Design review of a minibinder against a bacterial ArsR-family transcriptional regulator

Target sequence: MLEKSYKKMAEYFKALSHPTRIKIIELVAEKERCVCEMMEILNLDQSHISRHLTILRSMEIVEDRREGNRVFYNLKDRESLDLIQTVKKKFFD

Starting binder, 93 residues: GGGSLSSEEIEENEEEFAYYMTIFIALFELFLRLMRNLDDDDDDDDVEEAIDYLERIFLDSFRESYEEARAEGVSDEILERYWNRFRAVIAAR

A model of the two together, with the target as the first chain:
Amino acid sequence: MLEKSYKKMAEYFKALSHPTRIKIIELVAEKERCVCEMMEILNLDQSHISRHLTILRSMEIVEDRREGNRVFYNLKDRESLDLIQTVKKKFFD
Amino acid sequence: GGGSLSSEEIEENEEEFAYYMTIFIALFELFLRLMRNLDDDDDDDDVEEAIDYLERIFLDSFRESYEEARAEGVSDEILERYWNRFRAVIAAR
Repeated sequence: MLEKSYKKMAEYFKALSHPTRIKIIELVAEKERCVCEMMEILNLDQSHISRHLTILRSMEIVEDRREGNRVFYNLKDRESLDLIQTVKKKFFD
Repeated sequence: GGGSLSSEEIEENEEEFAYYMTIFIALFELFLRLMRNLDDDDDDDDVEEAIDYLERIFLDSFRESYEEARAEGVSDEILERYWNRFRAVIAAR
């Protein structure tokens, strides 16, 4: 778990190292959401949201499914939410 | 202020910024602490490189969020407060 794993750990931390990606994780943990909905909530254009979703998907934190013209995302890695919730307890109850 | 933001919208944006930035900085501090716990005498240079990399990623993410928040009307006082908190974590590493 030590030296061999630290680069994998750093890449996982990299995926969580953006406030927008933290917000996305919380949004899709609450319920499955389409990309269009997240663009509206986050006030981001498609290229911005796509970049963040690609990073999260590549680390298997979120997963997508296609339904017609819509792409939906849900939380795949519960541990990412648990990390966020752990740090929230220190500052927000 | 600038654009068409109401005072209520600015207040909401400031609360959102404070919320997500608090989580972001707490995650950064946690990740630094975890990386230091992996720091064995045998490979200090590799761990330090990973920490420097993670710090650079978090700094870039902070700057992006800072500029987005400023565009949404978040006051310089609040922006600077969180910059100082982030810098304090960097200085303590």

The site was largely helical. The binder's first helix lay across a hydrophobic surface including target Phe13, Leu16, Ile22, Val87, Phe91 and Phe92. Its second ran from target Tyr6 to the loop at Ser17 and His18. All structures and binding outcomes here were computed, not measured, and may be mistaken.

Each candidate was made from the incumbent, the best design so far, and its mutations were kept only where stated. Mutated residues are the binder's, and the residues they contact are the target's.

1. Arginine was tried in place of Tyr20, which rested against Ile22 and Lys23 and hydrogen-bonded to Glu26. The predicted interface was far worse than the incumbent's, with no reliable binding arrangement. A positive charge may have suited neither the hydrophobic Ile22 nor the positive Lys23.

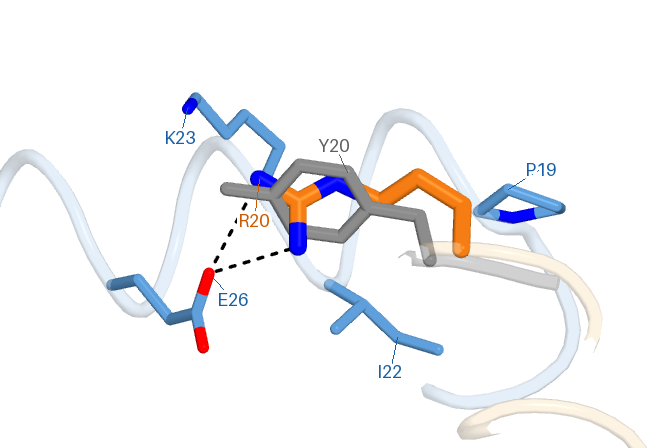
Arginine (orange) in place of Tyr20 (gray), with target Pro19, Ile22, Lys23 and Glu26 (blue). Each close-up shows one of several predicted models, with close polar atoms joined by dashes; only those that persist from model to model count as bonds in the text.

2. Tyrosine went in place of Ser61, which touched His18 and hydrogen-bonded to the Ser17 backbone. This was predicted to be a far poorer binder, and its placement was uncertain. The ring was probably too bulky so close to the target's loop.

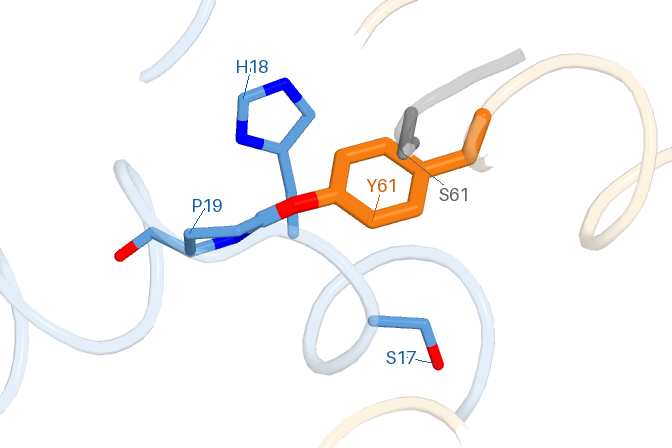
Tyrosine in place of Ser61, with target Ser17, His18 and Pro19.

3. This candidate had phenylalanine in place of Tyr19 and glutamate in place of Leu54. Tyr19 had hydrogen-bonded to Glu26 and Lys88 and lain against Phe92, while Leu54 met Phe13. The target was engaged far worse in the prediction, and no dependable complex emerged. Losing the hydroxyl or putting charge against an aromatic ring could each have contributed.

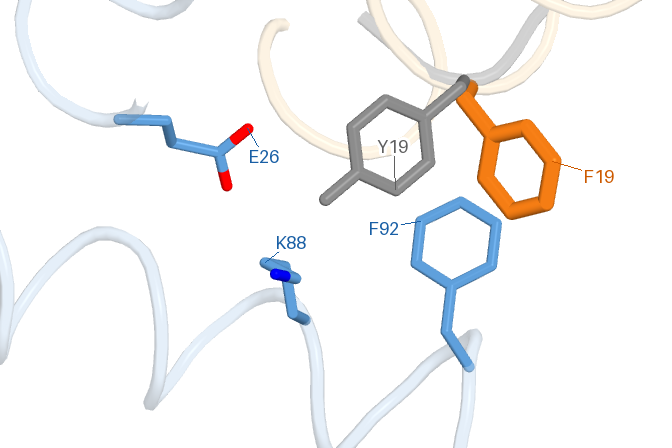
Phenylalanine in place of Tyr19, overlaid on the incumbent's pose, with target Glu26, Lys88 and Phe92.

4. Glutamate went in place of Ile23, and glutamine in place of both Leu30 and Glu68. Ile23 had sat among Ile22, Lys88 and Phe92; Leu30 grazed Leu83 and Val87, and Glu68 grazed Thr20. Modelling suggested severely hindered recognition and left the contacts unresolved. Burying a charge at position 23 was a plausible cause, though not isolated.

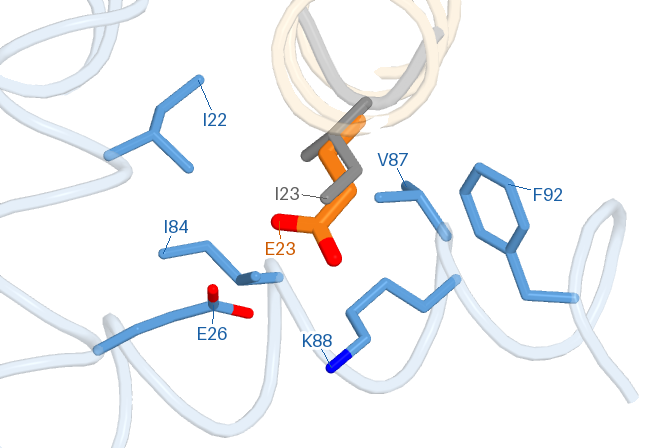
Glutamate in place of Ile23, overlaid on the incumbent's pose, with target Ile22, Val87, Lys88 and Phe92.

5. Phenylalanine in place of Tyr19, the partner of Glu26 and Lys88, accompanied tyrosine in place of Phe31, which lay on Phe13 and Leu16. The binder was expected to stick far less tightly and could not be placed reliably. Removing a hydroxyl from polar partners and adding one among hydrophobic partners may both have been costly.

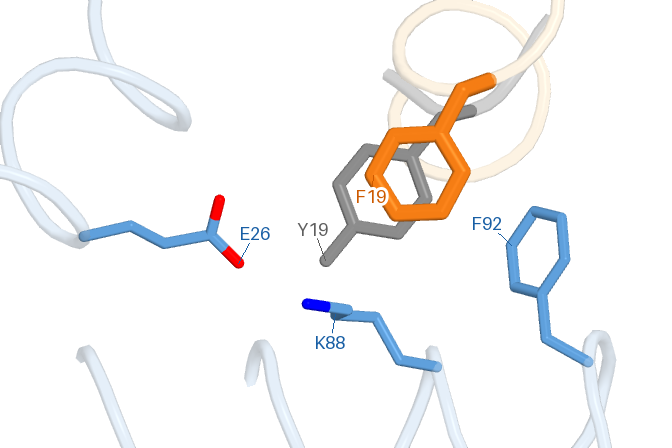
Phenylalanine in place of Tyr19, with target Glu26, Lys88 and Phe92.

6. At the same two contact sites, aspartate went in place of Tyr19 and tyrosine in place of Phe31. The computed interface was far worse than the incumbent's, its geometry uncertain. Aspartate probably lacked the reach and packing surface of Tyr19, but its effect could not be separated from the other mutation's.

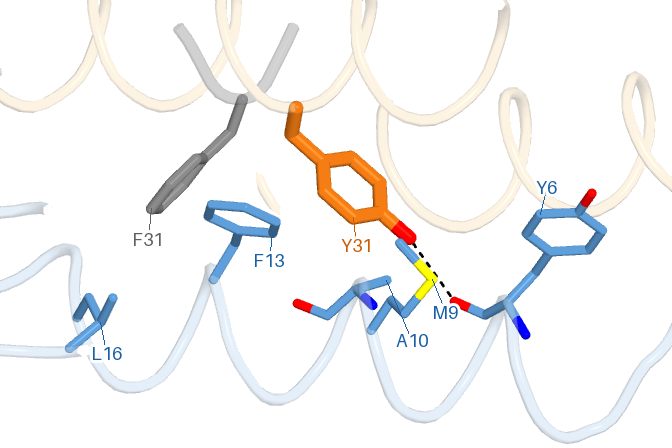
Tyrosine in place of Phe31, with target Met9, Phe13 and Leu16.

7. Lysine went in place of Ala50, which touched Tyr6, and leucine in place of Ser61, which bonded to the Ser17 backbone. The prediction was a much poorer binder with no settled position. Either larger side chain might have crowded the target, and leucine could not supply serine's hydrogen bond.

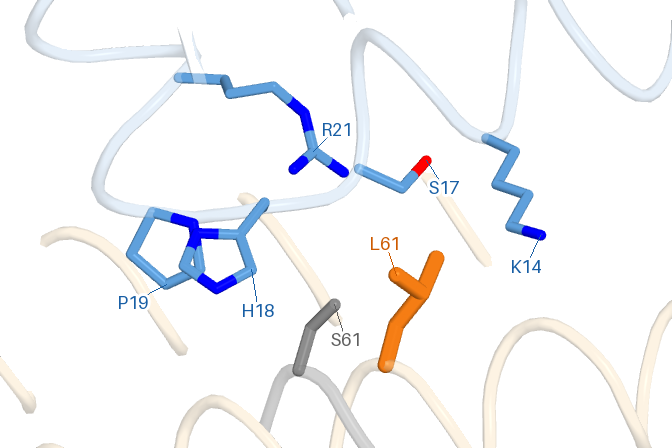
Leucine in place of Ser61, with target Ser17, His18 and Pro19.

8. Phenylalanine in place of Tyr19 was tried alone, at the contact with Glu26, Lys88 and Phe92. The modelled target was engaged far worse than by the incumbent. The ring still met Phe92, but the hydrogen bonds and Lys88 packing vanished. This implied that the hydroxyl mattered, and its loss might have sufficed to undermine candidates 3 and 5.

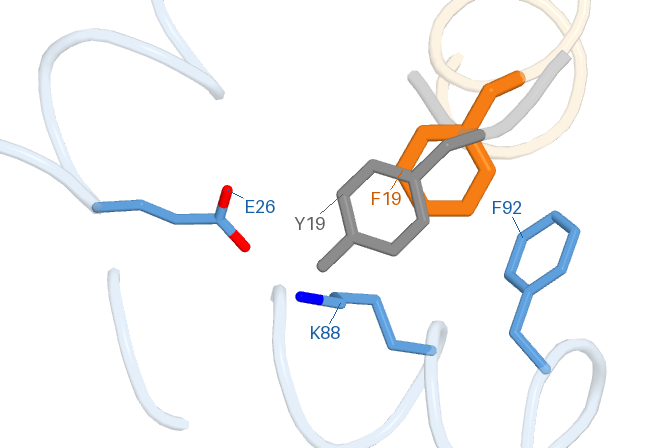
Phenylalanine in place of Tyr19, beside target Glu26, Lys88 and Phe92.

9. Methionine went in place of Ala26, which faced Val87 and Phe91, and leucine in place of Ile57, which touched Lys14. The model suggested that the pair greatly hindered recognition. Met26 added Lys90 and Leu57 added Ala10 and Glu11, alongside other gains on the second helix. However, binder Phe24 lost His18 and Pro19, and binder Leu27 lost Leu83. The extra bulk at position 26 may have shifted the first helix, although neither mutation was tested alone.

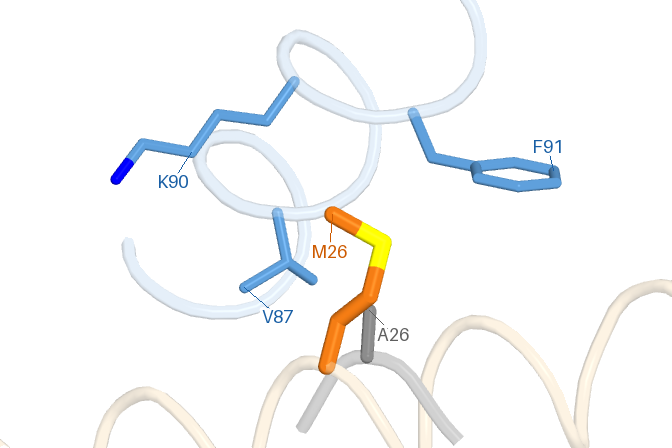
Methionine in place of Ala26, with target Val87, Lys90 and Phe91.

10. Leucine went in place of Phe24, which covered Ser17, His18 and Pro19, and proline in place of Ala26, beside Val87 and Phe91. The binder was predicted to hold far less tightly, without a trustworthy pose. Proline may have distorted the helix, and leucine offered less surface than the ring.

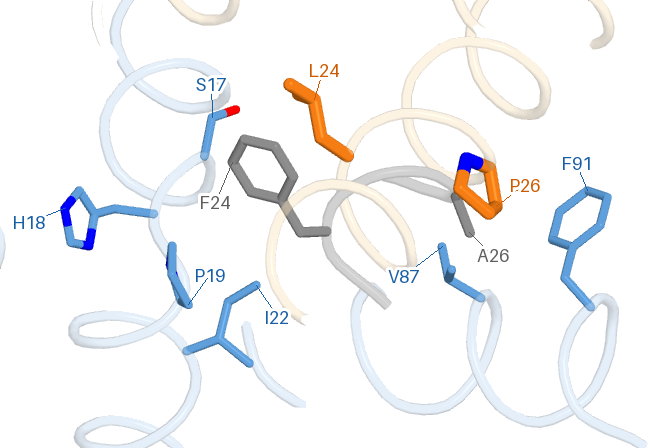
Leucine in place of Phe24 and proline in place of Ala26, with target Ser17, His18, Pro19, Val87 and Phe91.

11. This candidate carried glutamate in place of Leu27, isoleucine in place of Leu30 and glutamine in place of Glu64. Leu27 had contacted Ile22, Leu83 and Val87, Leu30 brushed the latter two, and Glu64 hydrogen-bonded to His18 and formed a salt bridge with Arg51. The predicted interface was far worse and too uncertain to read. Charge in the hydrophobic surroundings of position 27 seemed the likeliest cause, though the lost salt bridge could have contributed.

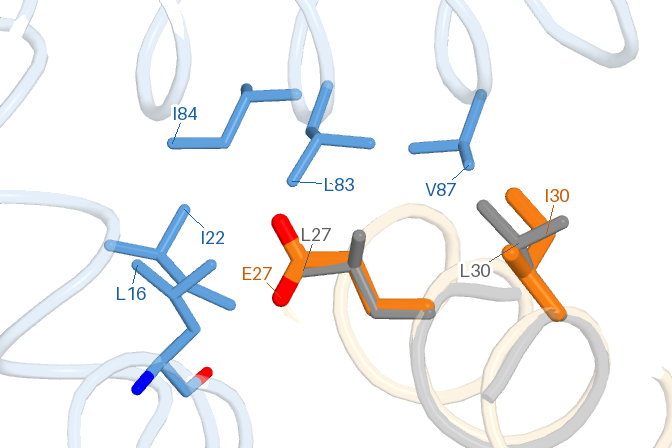
Glutamate in place of Leu27 and isoleucine in place of Leu30, overlaid on the incumbent's pose, with target Ile22, Leu83 and Val87.

12. Methionine went in place of Leu34, which scarcely reached Phe13, and histidine in place of Ser65, which touched Pro19. This was predicted to be a better binder and became the incumbent. Met34 settled against Phe13 and His65 kept Pro19, while binder Ala50 lost Tyr6. Methionine's flexible reach may have improved packing, but histidine could have shared the credit.

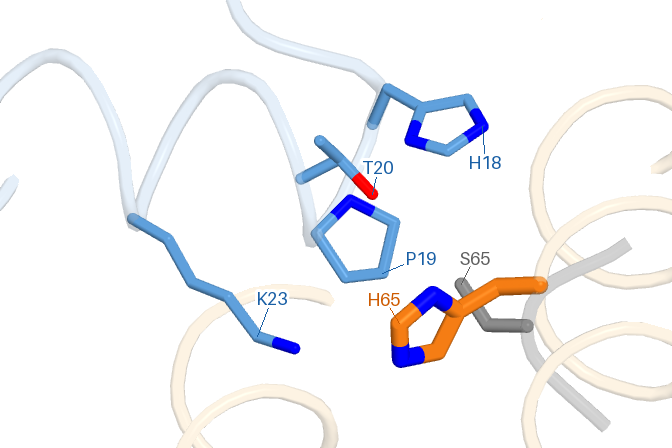
Histidine in place of Ser65, with target His18, Pro19, Thr20 and Lys23.

13. Isoleucine went in place of Met35, glutamate in place of Asp44 and valine in place of Phe86. Only Met35 had steady contacts, by then with Met9 and Phe13. The target was engaged better in the model, and all three mutations were kept. Ile35 met Tyr6 and Met9, while the other two still had no stable partner. Binder Tyr20, Ile23 and Leu27 gained Pro19, Val87 and Phe13, respectively. Binder Tyr19 and Tyr20 lost their bonds to Glu26, and binder Glu16 its packing against Lys23. Better hydrophobic seating perhaps outweighed these losses, though no single mutation could be credited.

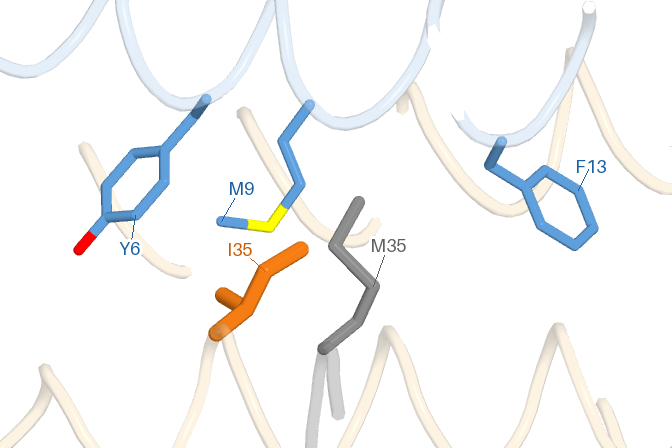
Isoleucine in place of Met35, with target Tyr6, Met9 and Phe13.

14. Phenylalanine went in place of Tyr20, which now lay against Pro19, Ile22 and Lys23. Modelling suggested enhanced recognition, and the mutation was carried forward. Phe20 left Lys23 and covered Ser17, His18, Pro19 and Ile22, while binder Leu30 gained Leu83. Binder Glu16 lost its salt bridge to Lys23, and binder Glu68 a hydrogen bond to His18. With its Glu26 bond already gone, the hydroxyl was probably dispensable, and removing it may have let the ring settle against the loop.

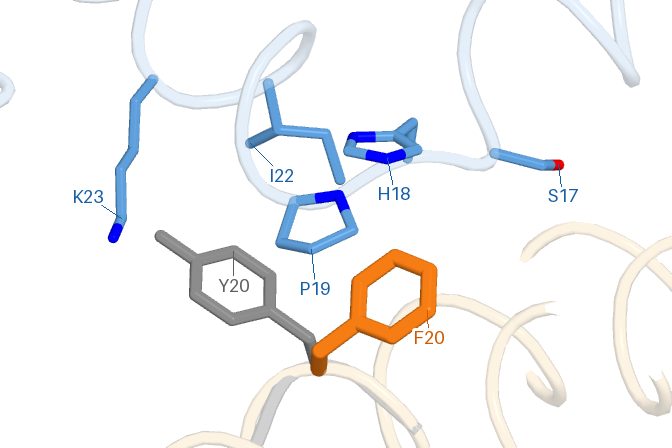
Phenylalanine in place of Tyr20, with target Ser17, His18, Pro19, Ile22 and Lys23.

15. Leucine went in place of Phe31, and arginine in place of both Tyr53 and Ile57. Phe31 had nestled among Met9, Tyr12, Phe13, Leu16 and Leu83. Tyr53 touched Lys7 and Ala10 and hydrogen-bonded to Glu11, and Ile57 met Ala10, Phe13 and Lys14. The binder was expected to stick much less tightly, and no convincing complex formed. Reduced packing and positive charges near target lysines were both plausible reasons.

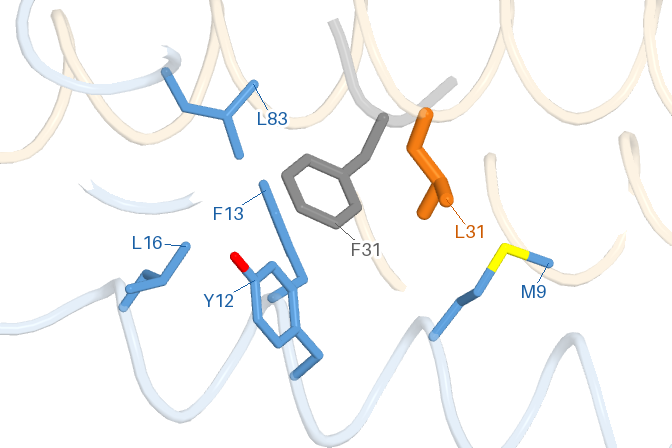
Leucine in place of Phe31, with target Met9, Tyr12, Phe13, Leu16 and Leu83.

16. Alanine went in place of Leu38, which only brushed Met9, and glutamate in place of Asp46, which skimmed Tyr6. The predicted interface was about equal to that of the incumbent, which stayed. Glu46 remained marginal, binder Ala38 and Val47 met Tyr6, and binder Asp42 moved from Leu2 to Tyr6. This edge of the interface appeared tolerant of rearrangement.

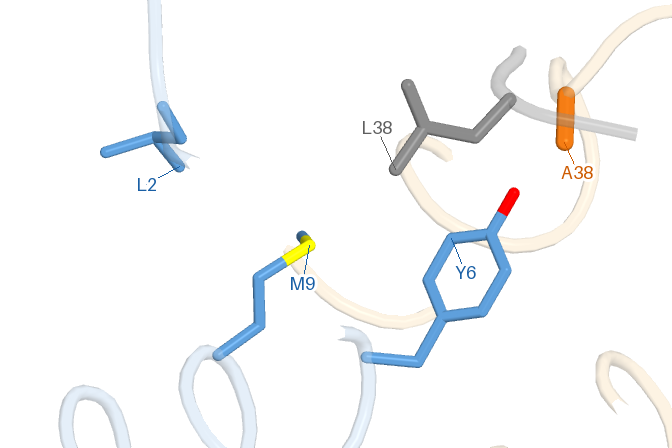
Alanine in place of Leu38, with target Leu2, Tyr6 and Met9.

17. Methionine went in place of Tyr19, valine in place of Glu49 and lysine in place of Tyr53. Tyr19 had bonded to Lys88 and touched Phe92, Glu49 had no lasting contact, and Tyr53 engaged Lys7, Ala10 and Glu11. This was predicted to be a poorer binder than the incumbent. Met19 retained only Phe92 and Lys53 only Ala10, while Val49 found no steady partner. Losing the tyrosines' hydrogen bonds probably contributed.

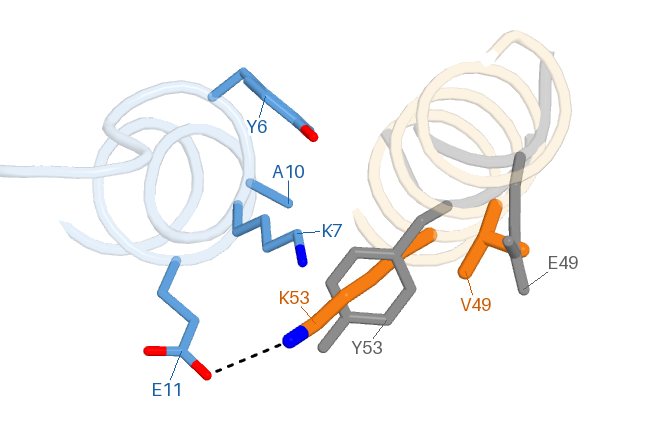
Lysine in place of Tyr53 and valine in place of Glu49, with target Tyr6, Lys7, Ala10 and Glu11.

The best design was candidate 14, which differed from the start by Phe20, Met34, Ile35, Glu44, His65 and Val86. It was predicted to bind far better than the starting design, and its interface was modelled with confidence.

Final sequence: GGGSLSSEEIEENEEEFAYFMTIFIALFELFLRMIRNLDDDDDEDDVEEAIDYLERIFLDSFREHYEEARAEGVSDEILERYWNRVRAVIAAR

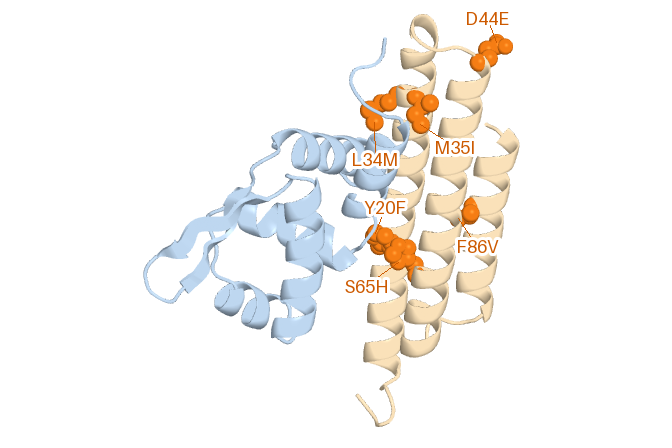
The final complex, with the target pale blue, the binder pale orange and side chains that differ from the start as orange spheres.

The predictions favored a broad hydrophobic face. Binder Phe24, Leu27, Phe28, Phe31, Leu54, Ile57 and Phe58 surrounded target Phe13, while binder Met34 and Ile35 ended up on target Met9. Binder Thr22, Ile23, the small Ala26 and Leu30 covered the target patch of Leu83, Val87, Phe91 and Phe92. Tyrosine suited positions where its hydroxyl had a partner: 19 with target Lys88 and, less certainly, 53 with target Glu11. At the target's Ser17 and His18 loop, the favored design offered phenylalanine at 20, a small serine at 61 and a backbone-bonding histidine at 65.

The predictions argued against arginine at binder position 20, removal of the Tyr19 hydroxyl and bulk at 61. On the weaker evidence of combined mutations, they also disfavored charge at 23, 27, 50, 54 or 57, methionine or proline at 26, and replacement of Phe31.